User: The target is Kelch-like protein 5 from an arthropod, possibly just one domain of it: MSKRRDGVGVGVVNGCLYALGGNDSSASNPNFSRFDCVERYDPKTDTWTMVAPMSVPRSEVGVCVLGDRLMAVGGYDGQQCLTLVEAYDPHLNEWEPVAPLKTGRAGLCVAVVKNLTQ

The starting design is a 93-residue minibinder: SERRMLRVLKRILKRVEADPDPELEEARKILRRNVKAAEKYIDELEKSGGPSSKTYNQLMFALAMFFQSLASIPAELITQEDAAVILSYFGLN

Co-folded model of the target and the binder:
């Protein structure tokens, strides 16, 4: 990654690793220390590339892959847990909002949470 | 630690390999390949005087591939203790 970030969401789509958001724990103002940026890692070339950012800065973003799309689920904006869910289309390099969570949640990849709750 | 994570990955893989269900064969291949990769990169991190960014990035890729493949295996092959180690490693408690 181009910068150290705590609480980064990660997922793999089309052979590339995506790192979503996170928090700069060394920032002097914790209310403005979260990232909206998304970086793509290509393991064939060992390179990071900035891609389209999420709509809001957030840390502890849940990541889920559905088909060819990467889902950013909830997270924490420094004040509250978010209900926002966004979907990333790597062919278009665009995020779009999808149905929000009923309650704010920081955290888990939906696939991993499904295994824990069953 | 990376070694505790690797032990969990190996335990899950062992259970998946022992399951005779042919529908799990693709998941077994992905899990096996990425456990092998993760072990290689963890060994490299411990040998050098400091981790290379490439080695760490490749480890993260292998772990992400492994975890995404867990959605396609029976839930009973992953214990709650295993899941807790995985979630703790990524700061997802």
């Amino acid at each position: 990654m181009s910068k150290r970030r705590d609480g980064v969401g990660v997922g793999v789509v089309n052979g590339c690793l995506y790192a979503l958001g996170g928090n700069d724990s060394s920032a002097s103002n914790p209310n403005f220390s979260r990232f909206d940026c998304v970086e793509r890692y290509d393991p064939k070339t060992d390179t990071w590339t900035m891609v389209a950012p999420m709509s809001v800065p957030r840390s502890e973003v849940g990541v889920c892959v559905l088909g060819d799309r990467l889902m950013a689920v909830g997270g924490y904006d420094g004040q509250q847990c978010l209900t926002l869910v966004e979907a990333y289309d790597p062919h278009l390099n665009e995020w779009e909002p999808v149905a929000p969570l009923k309650t704010g949640r920081a955290g888990l990849c939906v696939a991993v949470v499904k295994n824990l709750t069953q | 630690s990376e070694r505790r994570m690797l032990r969990v990955l190996k335990r899950i893989l062992k259970r998946v390999e022992a399951d005779p269900d042919p529908e799990l064969e693709e998941a077994r291949k992905i899990l096996r390949r990425n456990v092998k990769a993760a072990e290689k990169y963890i060994d490299e991190l411990e040998k050098s005087g400091g981790p290379s960014s490439k080695t760490y990035n490749q480890l993260m890729f292998a772990l992400a591939m492994f975890f995404q493949s867990l959605a396609s295996i029976p839930a009973e092959l992953i214990t709650q203790e295993d899941a807790a180690v995985i979630l703790s490693y990524f700061g997802l408690n």

What does the site look like?

Reply: It is largely nonpolar. The target's strands contribute Val10, Gly11, Val12, Leu17, Tyr41, Asp46, Trp48, Val63 and Val65, and its loops add Gly15, Pro43 and Cys109. The binder meets it mainly with helix 3, helped by helix 4 and a loop near the chain's end. Every structure here, and every verdict on whether a mutation helps or hurts binding, is computed rather than measured. Each step is compared with the parent sequence, meaning the best design so far.

User: In helix 3, the binder's Gln68 lies against the target's Gly11 and Val12 and hydrogen-bonds to the Val12 backbone. What happens with threonine in place of Gln68?

Reply: It comes out far behind in the prediction, with no reliable placement on the target. Threonine can form hydrogen bonds, but is probably too short to reach that backbone.

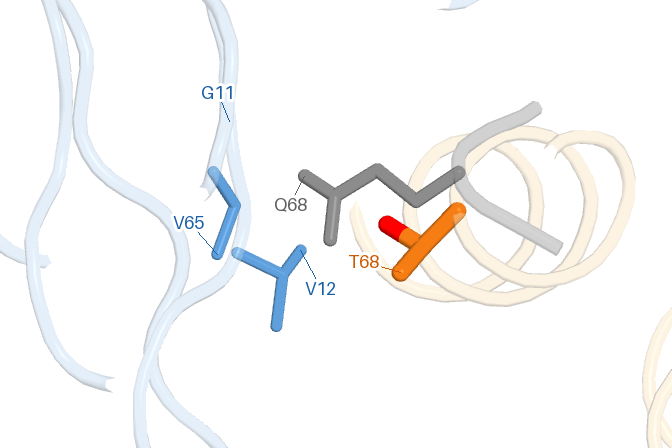
Threonine in place of Gln68, overlaid on the parent's pose, with the old side chain gray, the new one orange and the target's Gly11, Val12 and Val65 blue. Throughout, dashed lines are the polar contacts of just the one model drawn; the discussion ignores those that don't recur across predictions.

User: What about isoleucine in place of Gln68, facing the same target residues?

Reply: That is much less likely to bind, by the model, and its position is uncertain. Isoleucine might seem a match for a valine-rich surface, but its side chain cannot make a hydrogen bond.

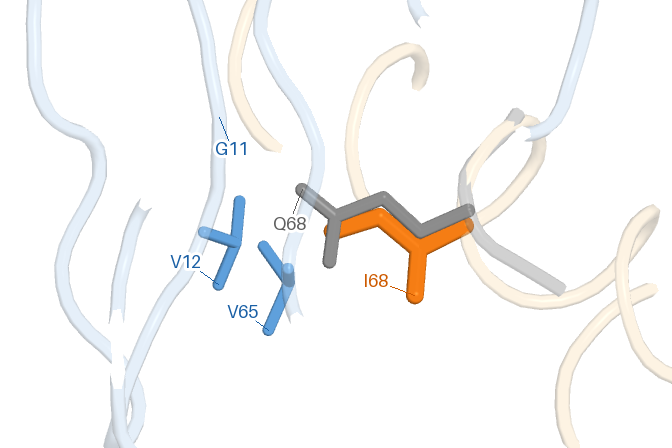
Isoleucine in place of Gln68, overlaid on the parent's pose beside the target's Gly11, Val12 and Val65.

User: The next step combines lysine in place of Asn57, serine in place of Phe61 and histidine in place of Gln68. Also in helix 3, Asn57 rests on the target's Tyr41 and Trp48, while Phe61 covers its Val12, Gly15, Cys16 and Pro43.

Reply: The combination falls far behind in the prediction and has no dependable pose. Serine gives up a large nonpolar surface and histidine changes the hydrogen-bonding geometry, but no single mutation can be blamed.

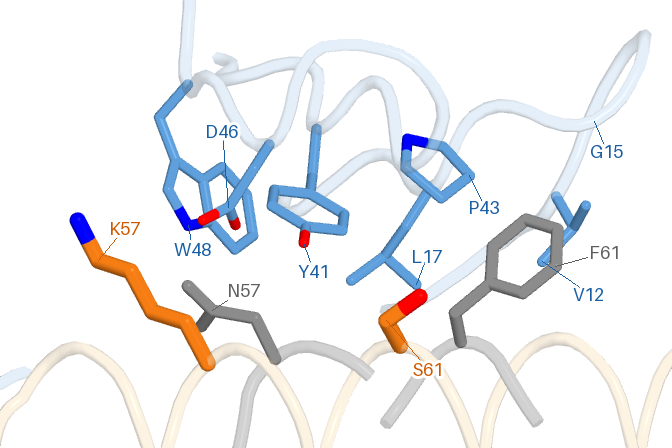
Serine in place of Phe61 and lysine in place of Asn57, near the target's Val12, Tyr41, Pro43 and Trp48.

User: How does methionine in place of Gln68 fare, against the target's Gly11 and Val12?

Reply: By the model, binding becomes far less likely, and no convincing arrangement emerges. Methionine has roughly glutamine's reach and flexibility without its amide, which suggests that filling the space is not enough.

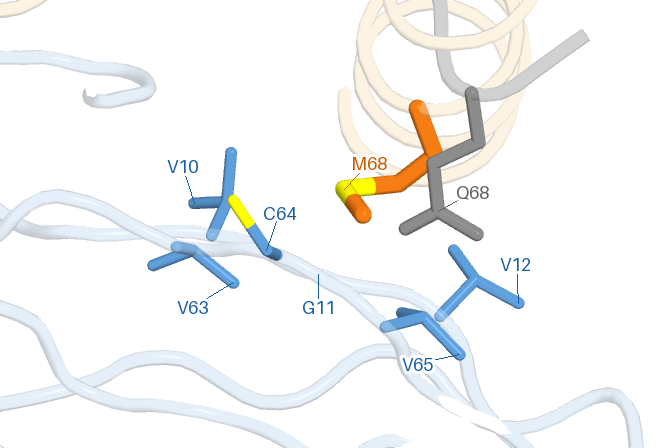
Methionine in place of Gln68, with the target's Val10 to Val12 and Val63 to Val65.

User: Now take lysine in place of Phe61, lysine in place of Ile73 and tyrosine in place of Ile78. Phe61 covers the patch around the target's Val12, and both isoleucines sit in a binder loop, just grazing the target's Asn115.

Reply: The prediction puts this far behind, without a trustworthy pose. Burying a charge on that nonpolar patch could be costly, though the loop mutations may also contribute.

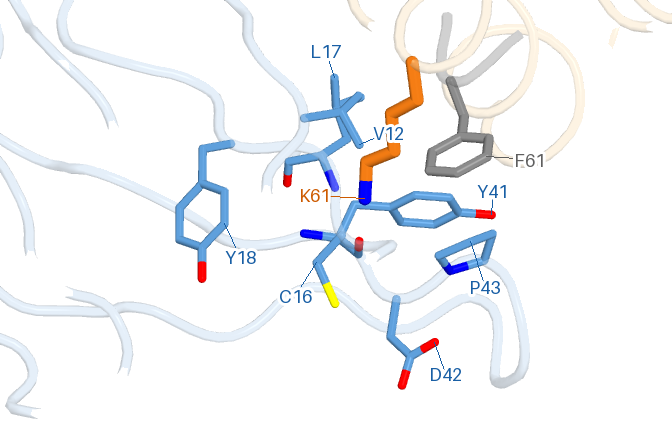
Lysine in place of Phe61, overlaid on the parent's pose near the target's Val12, Leu17, Tyr41 and Pro43.

User: The binder's Gln58, in helix 3, hydrogen-bonds to the target's Tyr41 and the backbone of Pro43. What does tyrosine in place of Gln58 do?

Reply: It comes out about level in the prediction, so the parent sequence stays. The ring rests on Tyr41 and Pro43 and keeps the backbone bond. The binder shifts, bringing its Gln68 against the target's Val65. The new packing may offset the lost bond to Tyr41.

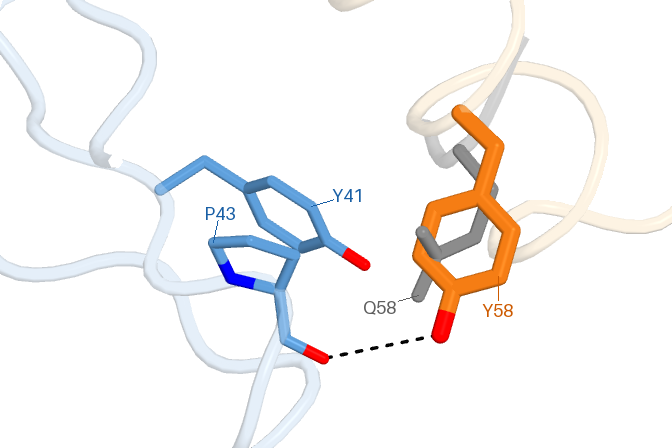
Tyrosine in place of Gln58, beside the target's Tyr41 and Pro43.

User: And threonine in place of Ala71, a helix 3 residue that only brushes the target's Asn115?

Reply: Binding is about as likely as before, by the model, and the mutation is not kept. Threonine finds no lasting contact with the target, so this position seems peripheral.

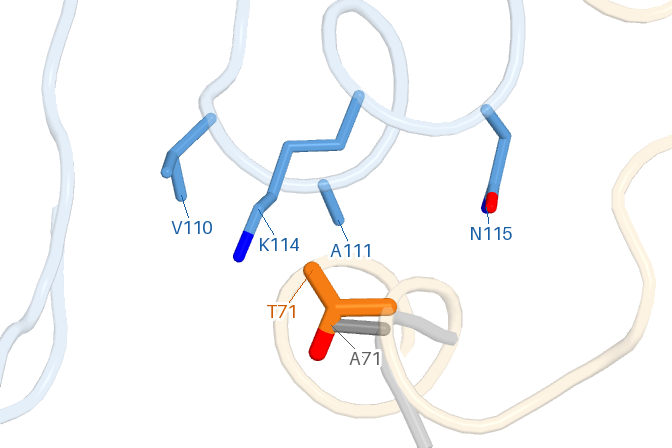
Threonine in place of Ala71, near the target's Val110, Ala111, Lys114 and Asn115.

User: Consider tyrosine in place of Phe61, histidine in place of Gln68 and isoleucine in place of Leu70. The first two old residues share the target's Val12, and Leu70, in helix 3, hydrogen-bonds through its backbone to the target's Asn115.

Reply: Together they are much less likely to bind, by the model, and cannot be placed reliably. Losing Gln68 could be enough, given the earlier steps, so this says little about the other mutations.

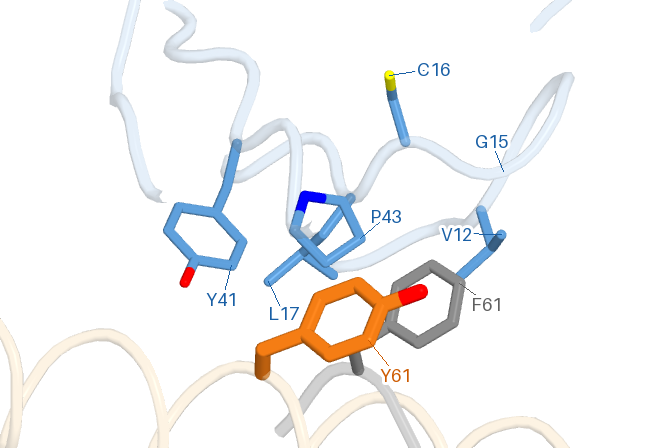
Tyrosine in place of Phe61, among the target's Val12, Gly15, Leu17, Tyr41 and Pro43.

User: What about glutamate in place of Lys54, leucine in place of Phe61 and leucine in place of Phe90? Lys54, in helix 3, touches the target's Asp46, Phe61 covers the Val12 patch, and Phe90, in the closing loop, meets the target's Val10.

Reply: This variant trails far behind in the prediction, its pose unresolved. Glutamate may be repelled by Asp46, and both leucines offer less surface than the rings they replace. Those effects cannot be separated here.

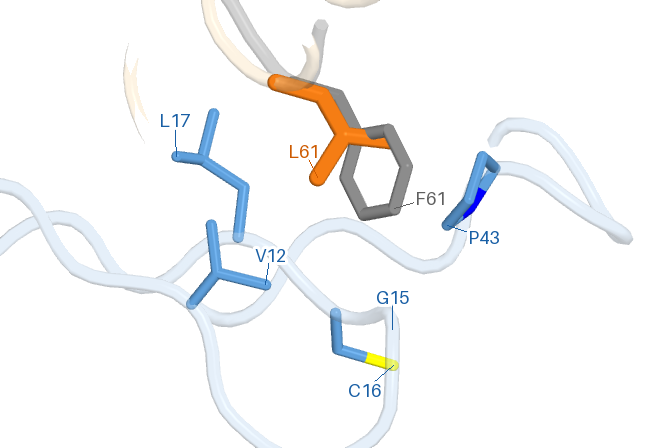
Leucine in place of Phe61, near the target's Val12, Gly15, Cys16, Leu17 and Pro43.

User: Next come lysine in place of Gln68, valine in place of Ala71 and alanine in place of Leu87. Gln68 bonds to the target's Val12, Ala71 skims its Asn115, and Leu87, in helix 4, leans on its Leu116.

Reply: The model finds binding far less likely and settles on no firm pose. The missing glutamine is again a suspect, although trimming Leu87 also removes nonpolar surface.

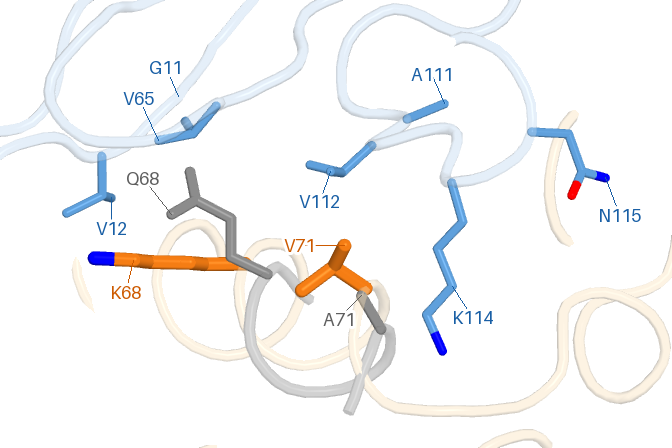
Lysine in place of Gln68 and valine in place of Ala71, near the target's Gly11, Val12, Val65 and Asn115.

User: The binder's Phe67 is in helix 3 but has no consistent contact with the target. What happens with arginine in place of Phe67?

Reply: It comes out ahead in the prediction and becomes the parent sequence. Arg67 hydrogen-bonds to the backbone of the target's Val10, and the binder shifts so that its Leu87 meets the target's Cys109. Arginine's long reach and hydrogen-bond donors probably add an anchor on the strand that Gln68 already holds.

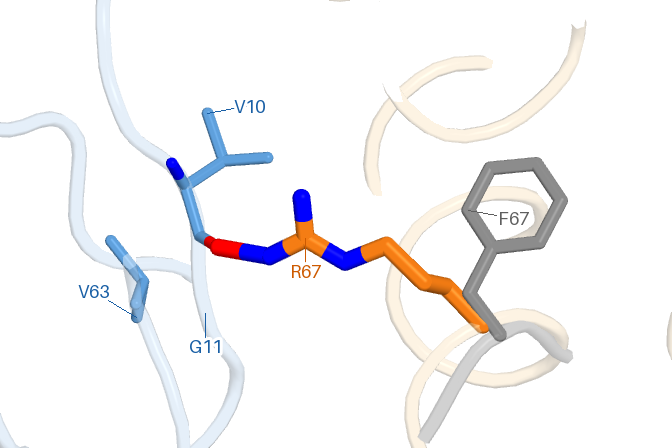
Arginine in place of Phe67, with the target's Val10, Gly11 and Val63.

User: On that parent, how about isoleucine in place of Phe61, whose ring covers the target's Val12, Gly15, Cys16 and Pro43?

Reply: This is more likely to bind, by the model, and is carried forward. Ile61 keeps Val12 and Pro43 but trades Gly15 and Cys16 for the target's Leu17 and Tyr41. The binder's Gln68 gains contact with the target's Val65, while Gln58 loses its hydrogen bonds. A compact, branched side chain may fit this patch more snugly. Leucine appeared only alongside other mutations, so the two cannot be fairly compared.

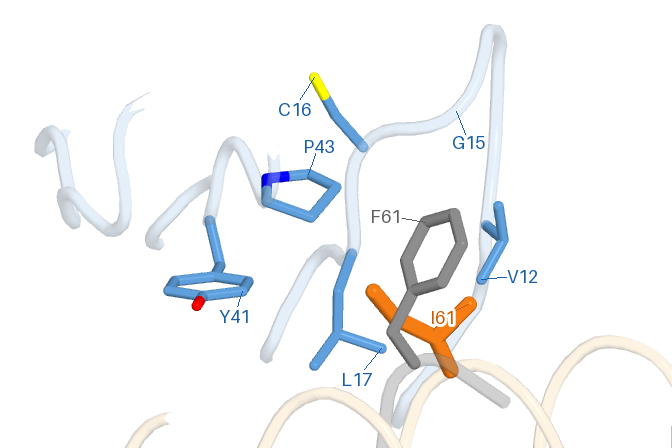
Isoleucine in place of Phe61, among the target's Val12, Leu17, Tyr41 and Pro43.

User: In the closing loop, the binder's Tyr89 lies on the target's Gly7 and Val8. What about valine in place of Tyr89?

Reply: The prediction hardly moves, and the parent sequence stands. Valine makes no sustained contact with the target, which suggests the ring's contribution is small.

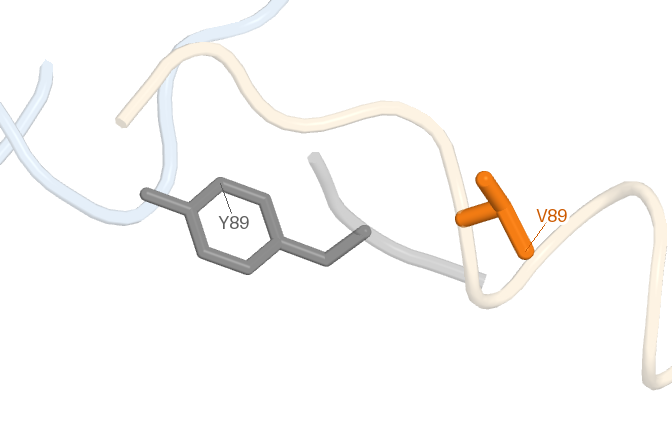
Valine in place of Tyr89, with the old binder overlaid on the new pose and no target residue near enough to draw.

User: Gln68 now touches the target's Val65 as well as bonding to its Val12 backbone. What does lysine in place of Gln68 do by itself?

Reply: It lands far behind in the prediction, with no credible pose. Lysine can donate hydrogen bonds but cannot accept them as an amide does, and it would bring a charge among valines. Either could explain the drop.

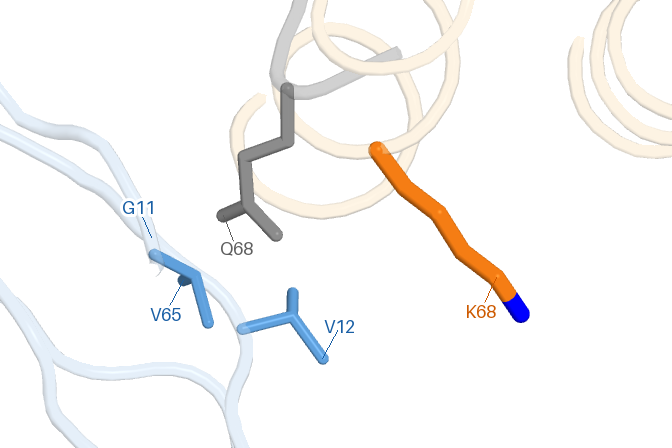
Lysine in place of Gln68, overlaid on the parent's pose beside the target's Gly11, Val12 and Val65.

User: And lysine in place of Gln58, which by now only grazes the target's Pro43?

Reply: By the model, it is about equally likely to bind, so the parent is unchanged. Lys58 holds no regular contact with the target. With the glutamine's hydrogen bonds already gone, there is presumably little to lose.

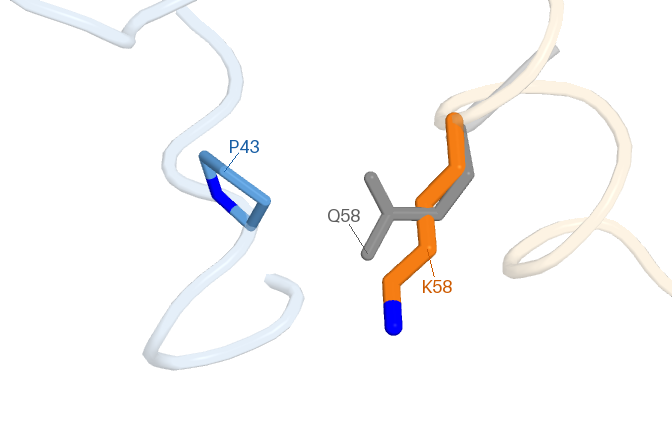
Lysine in place of Gln58, near the target's Pro43.

User: The binder's Gly91, in the closing loop, lightly touches the target's Arg5 and Asp6. What about arginine in place of Gly91?

Reply: Binding is much less likely, by the model, and the placement becomes unreliable. Such faint contacts do not explain so large a drop. The loop may need glycine's flexibility, or arginine may crowd or repel the target's Arg5.

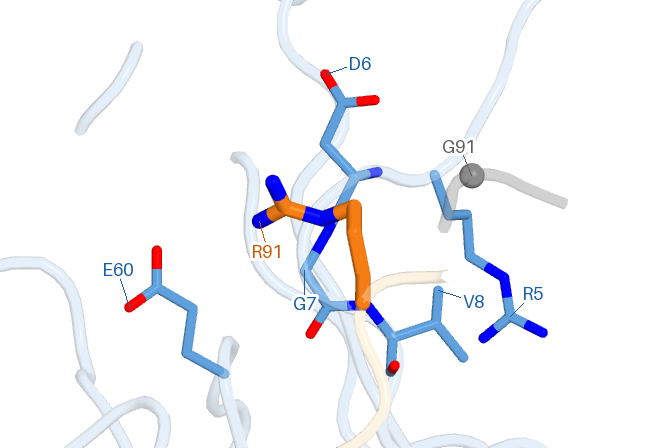
Arginine in place of Gly91, overlaid on the parent's pose near the target's Arg5 to Val8 and Glu60.

User: In helix 4, Leu87 now rests on the target's Leu108 and Cys109. How does phenylalanine in place of Leu87 fare?

Reply: It roughly ties with the parent in the prediction and is not adopted. The ring keeps Cys109 and exchanges Leu108 for the target's Val110, apparently swapping one nonpolar contact for a comparable one.

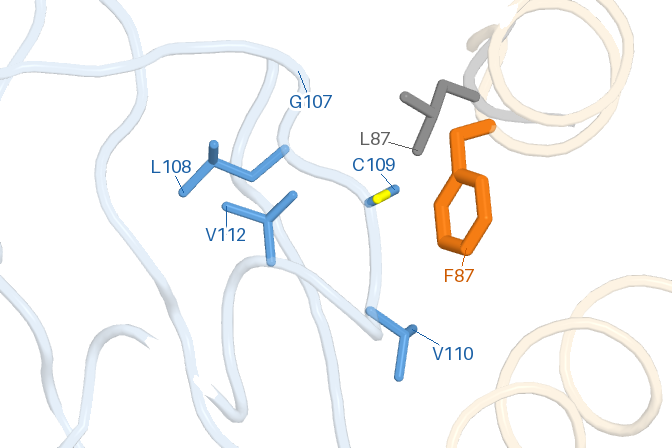
Phenylalanine in place of Leu87, beside the target's Leu108, Cys109 and Val110.

User: Take lysine in place of Arg3, lysine in place of Gln58 and glutamate in place of Met65. Arg3, in helix 1, has no stable target contact, Gln58 skims the target's Pro43, and Met65, in helix 3, lies on its Val12.

Reply: The set comes out ahead in the prediction and becomes the parent sequence. Lys3 stays clear of the target, Lys58 skims Pro43, and Glu65 still lies on Val12, presumably through its carbon stem. The binder shifts, with its Leu92 gaining the target's Val10 and its Leu87 leaving Cys109. Lys58 alone made little difference, but the gain cannot be assigned to one mutation, and the contacts give no clear reason for it.

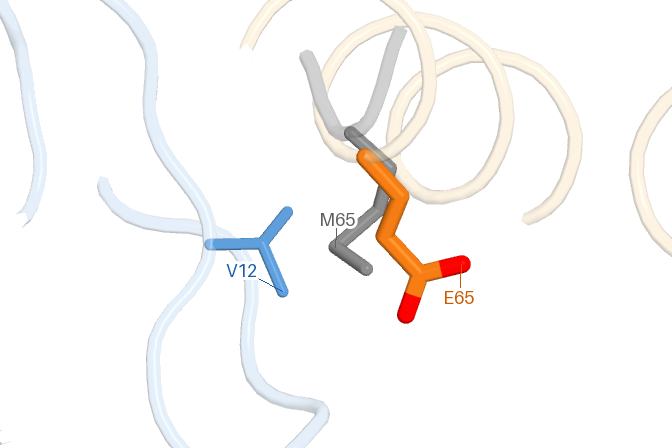
Glutamate in place of Met65, against the target's Val12.

User: What about asparagine in place of Lys54, histidine in place of Gln68 and methionine in place of Leu92? The old residues meet the target at Asp46, at Val12 and Val65, and at Val10, respectively.

Reply: The prediction leaves this far behind, with no secure pose. All three mutations disturb contacts, so the blame is uncertain, though the result fits every other replacement of Gln68.

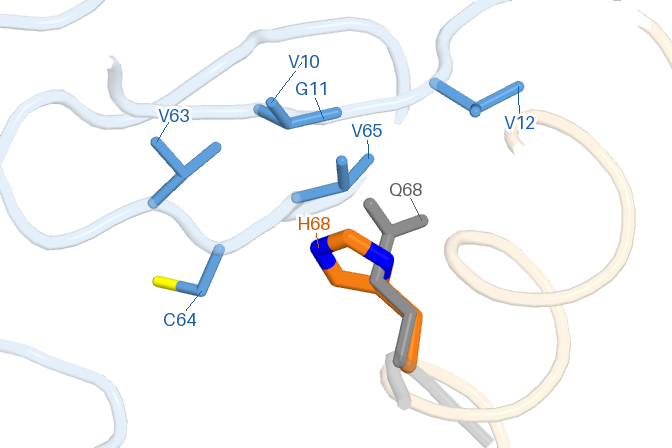
Histidine in place of Gln68, with the target's Val10 to Val12 and Val63 to Val65.

User: Which design is best overall, and what does this target want?

Reply: The best carries Lys3, Lys58, Ile61, Glu65 and Arg67. It comes out far ahead of the start in the prediction, with a confidently modelled interface: SEKRMLRVLKRILKRVEADPDPELEEARKILRRNVKAAEKYIDELEKSGGPSSKTYNKLMIALAEFRQSLASIPAELITQEDAAVILSYFGLN

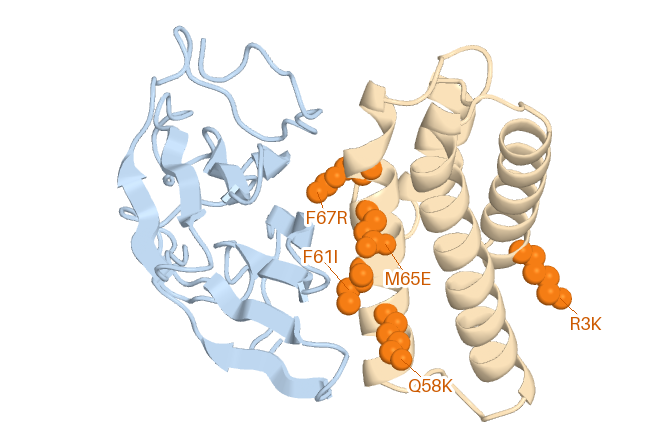
The whole final complex, with the target pale blue, the binder pale orange and the side chains that differ from the start as orange spheres.

The predictions favor a helix 3 whose long polar side chains reach the backbone of a target strand: arginine at binder position 67 for Val10, and glutamine at 68 for Val12. Beside them, they favor a compact nonpolar isoleucine at 61, against the target's Val12, Leu17, Tyr41 and Pro43.

Supporting contacts come from the binder's Lys54 on the target's Asp46, Asn57 on Tyr41, Ala64 on Gly11, Glu65 on Val12 and Leu92 on Val10, though no step tests these singly. Binder positions 58, 71, 87 and 89 tolerate the single mutations tried.

Above all, the predictions argue against replacing the binder's Gln68, whether with a shorter, nonpolar or charged side chain. They also disfavor arginine in place of Gly91. Polar or charged residues at 61 look risky, although that evidence comes only from combined mutations.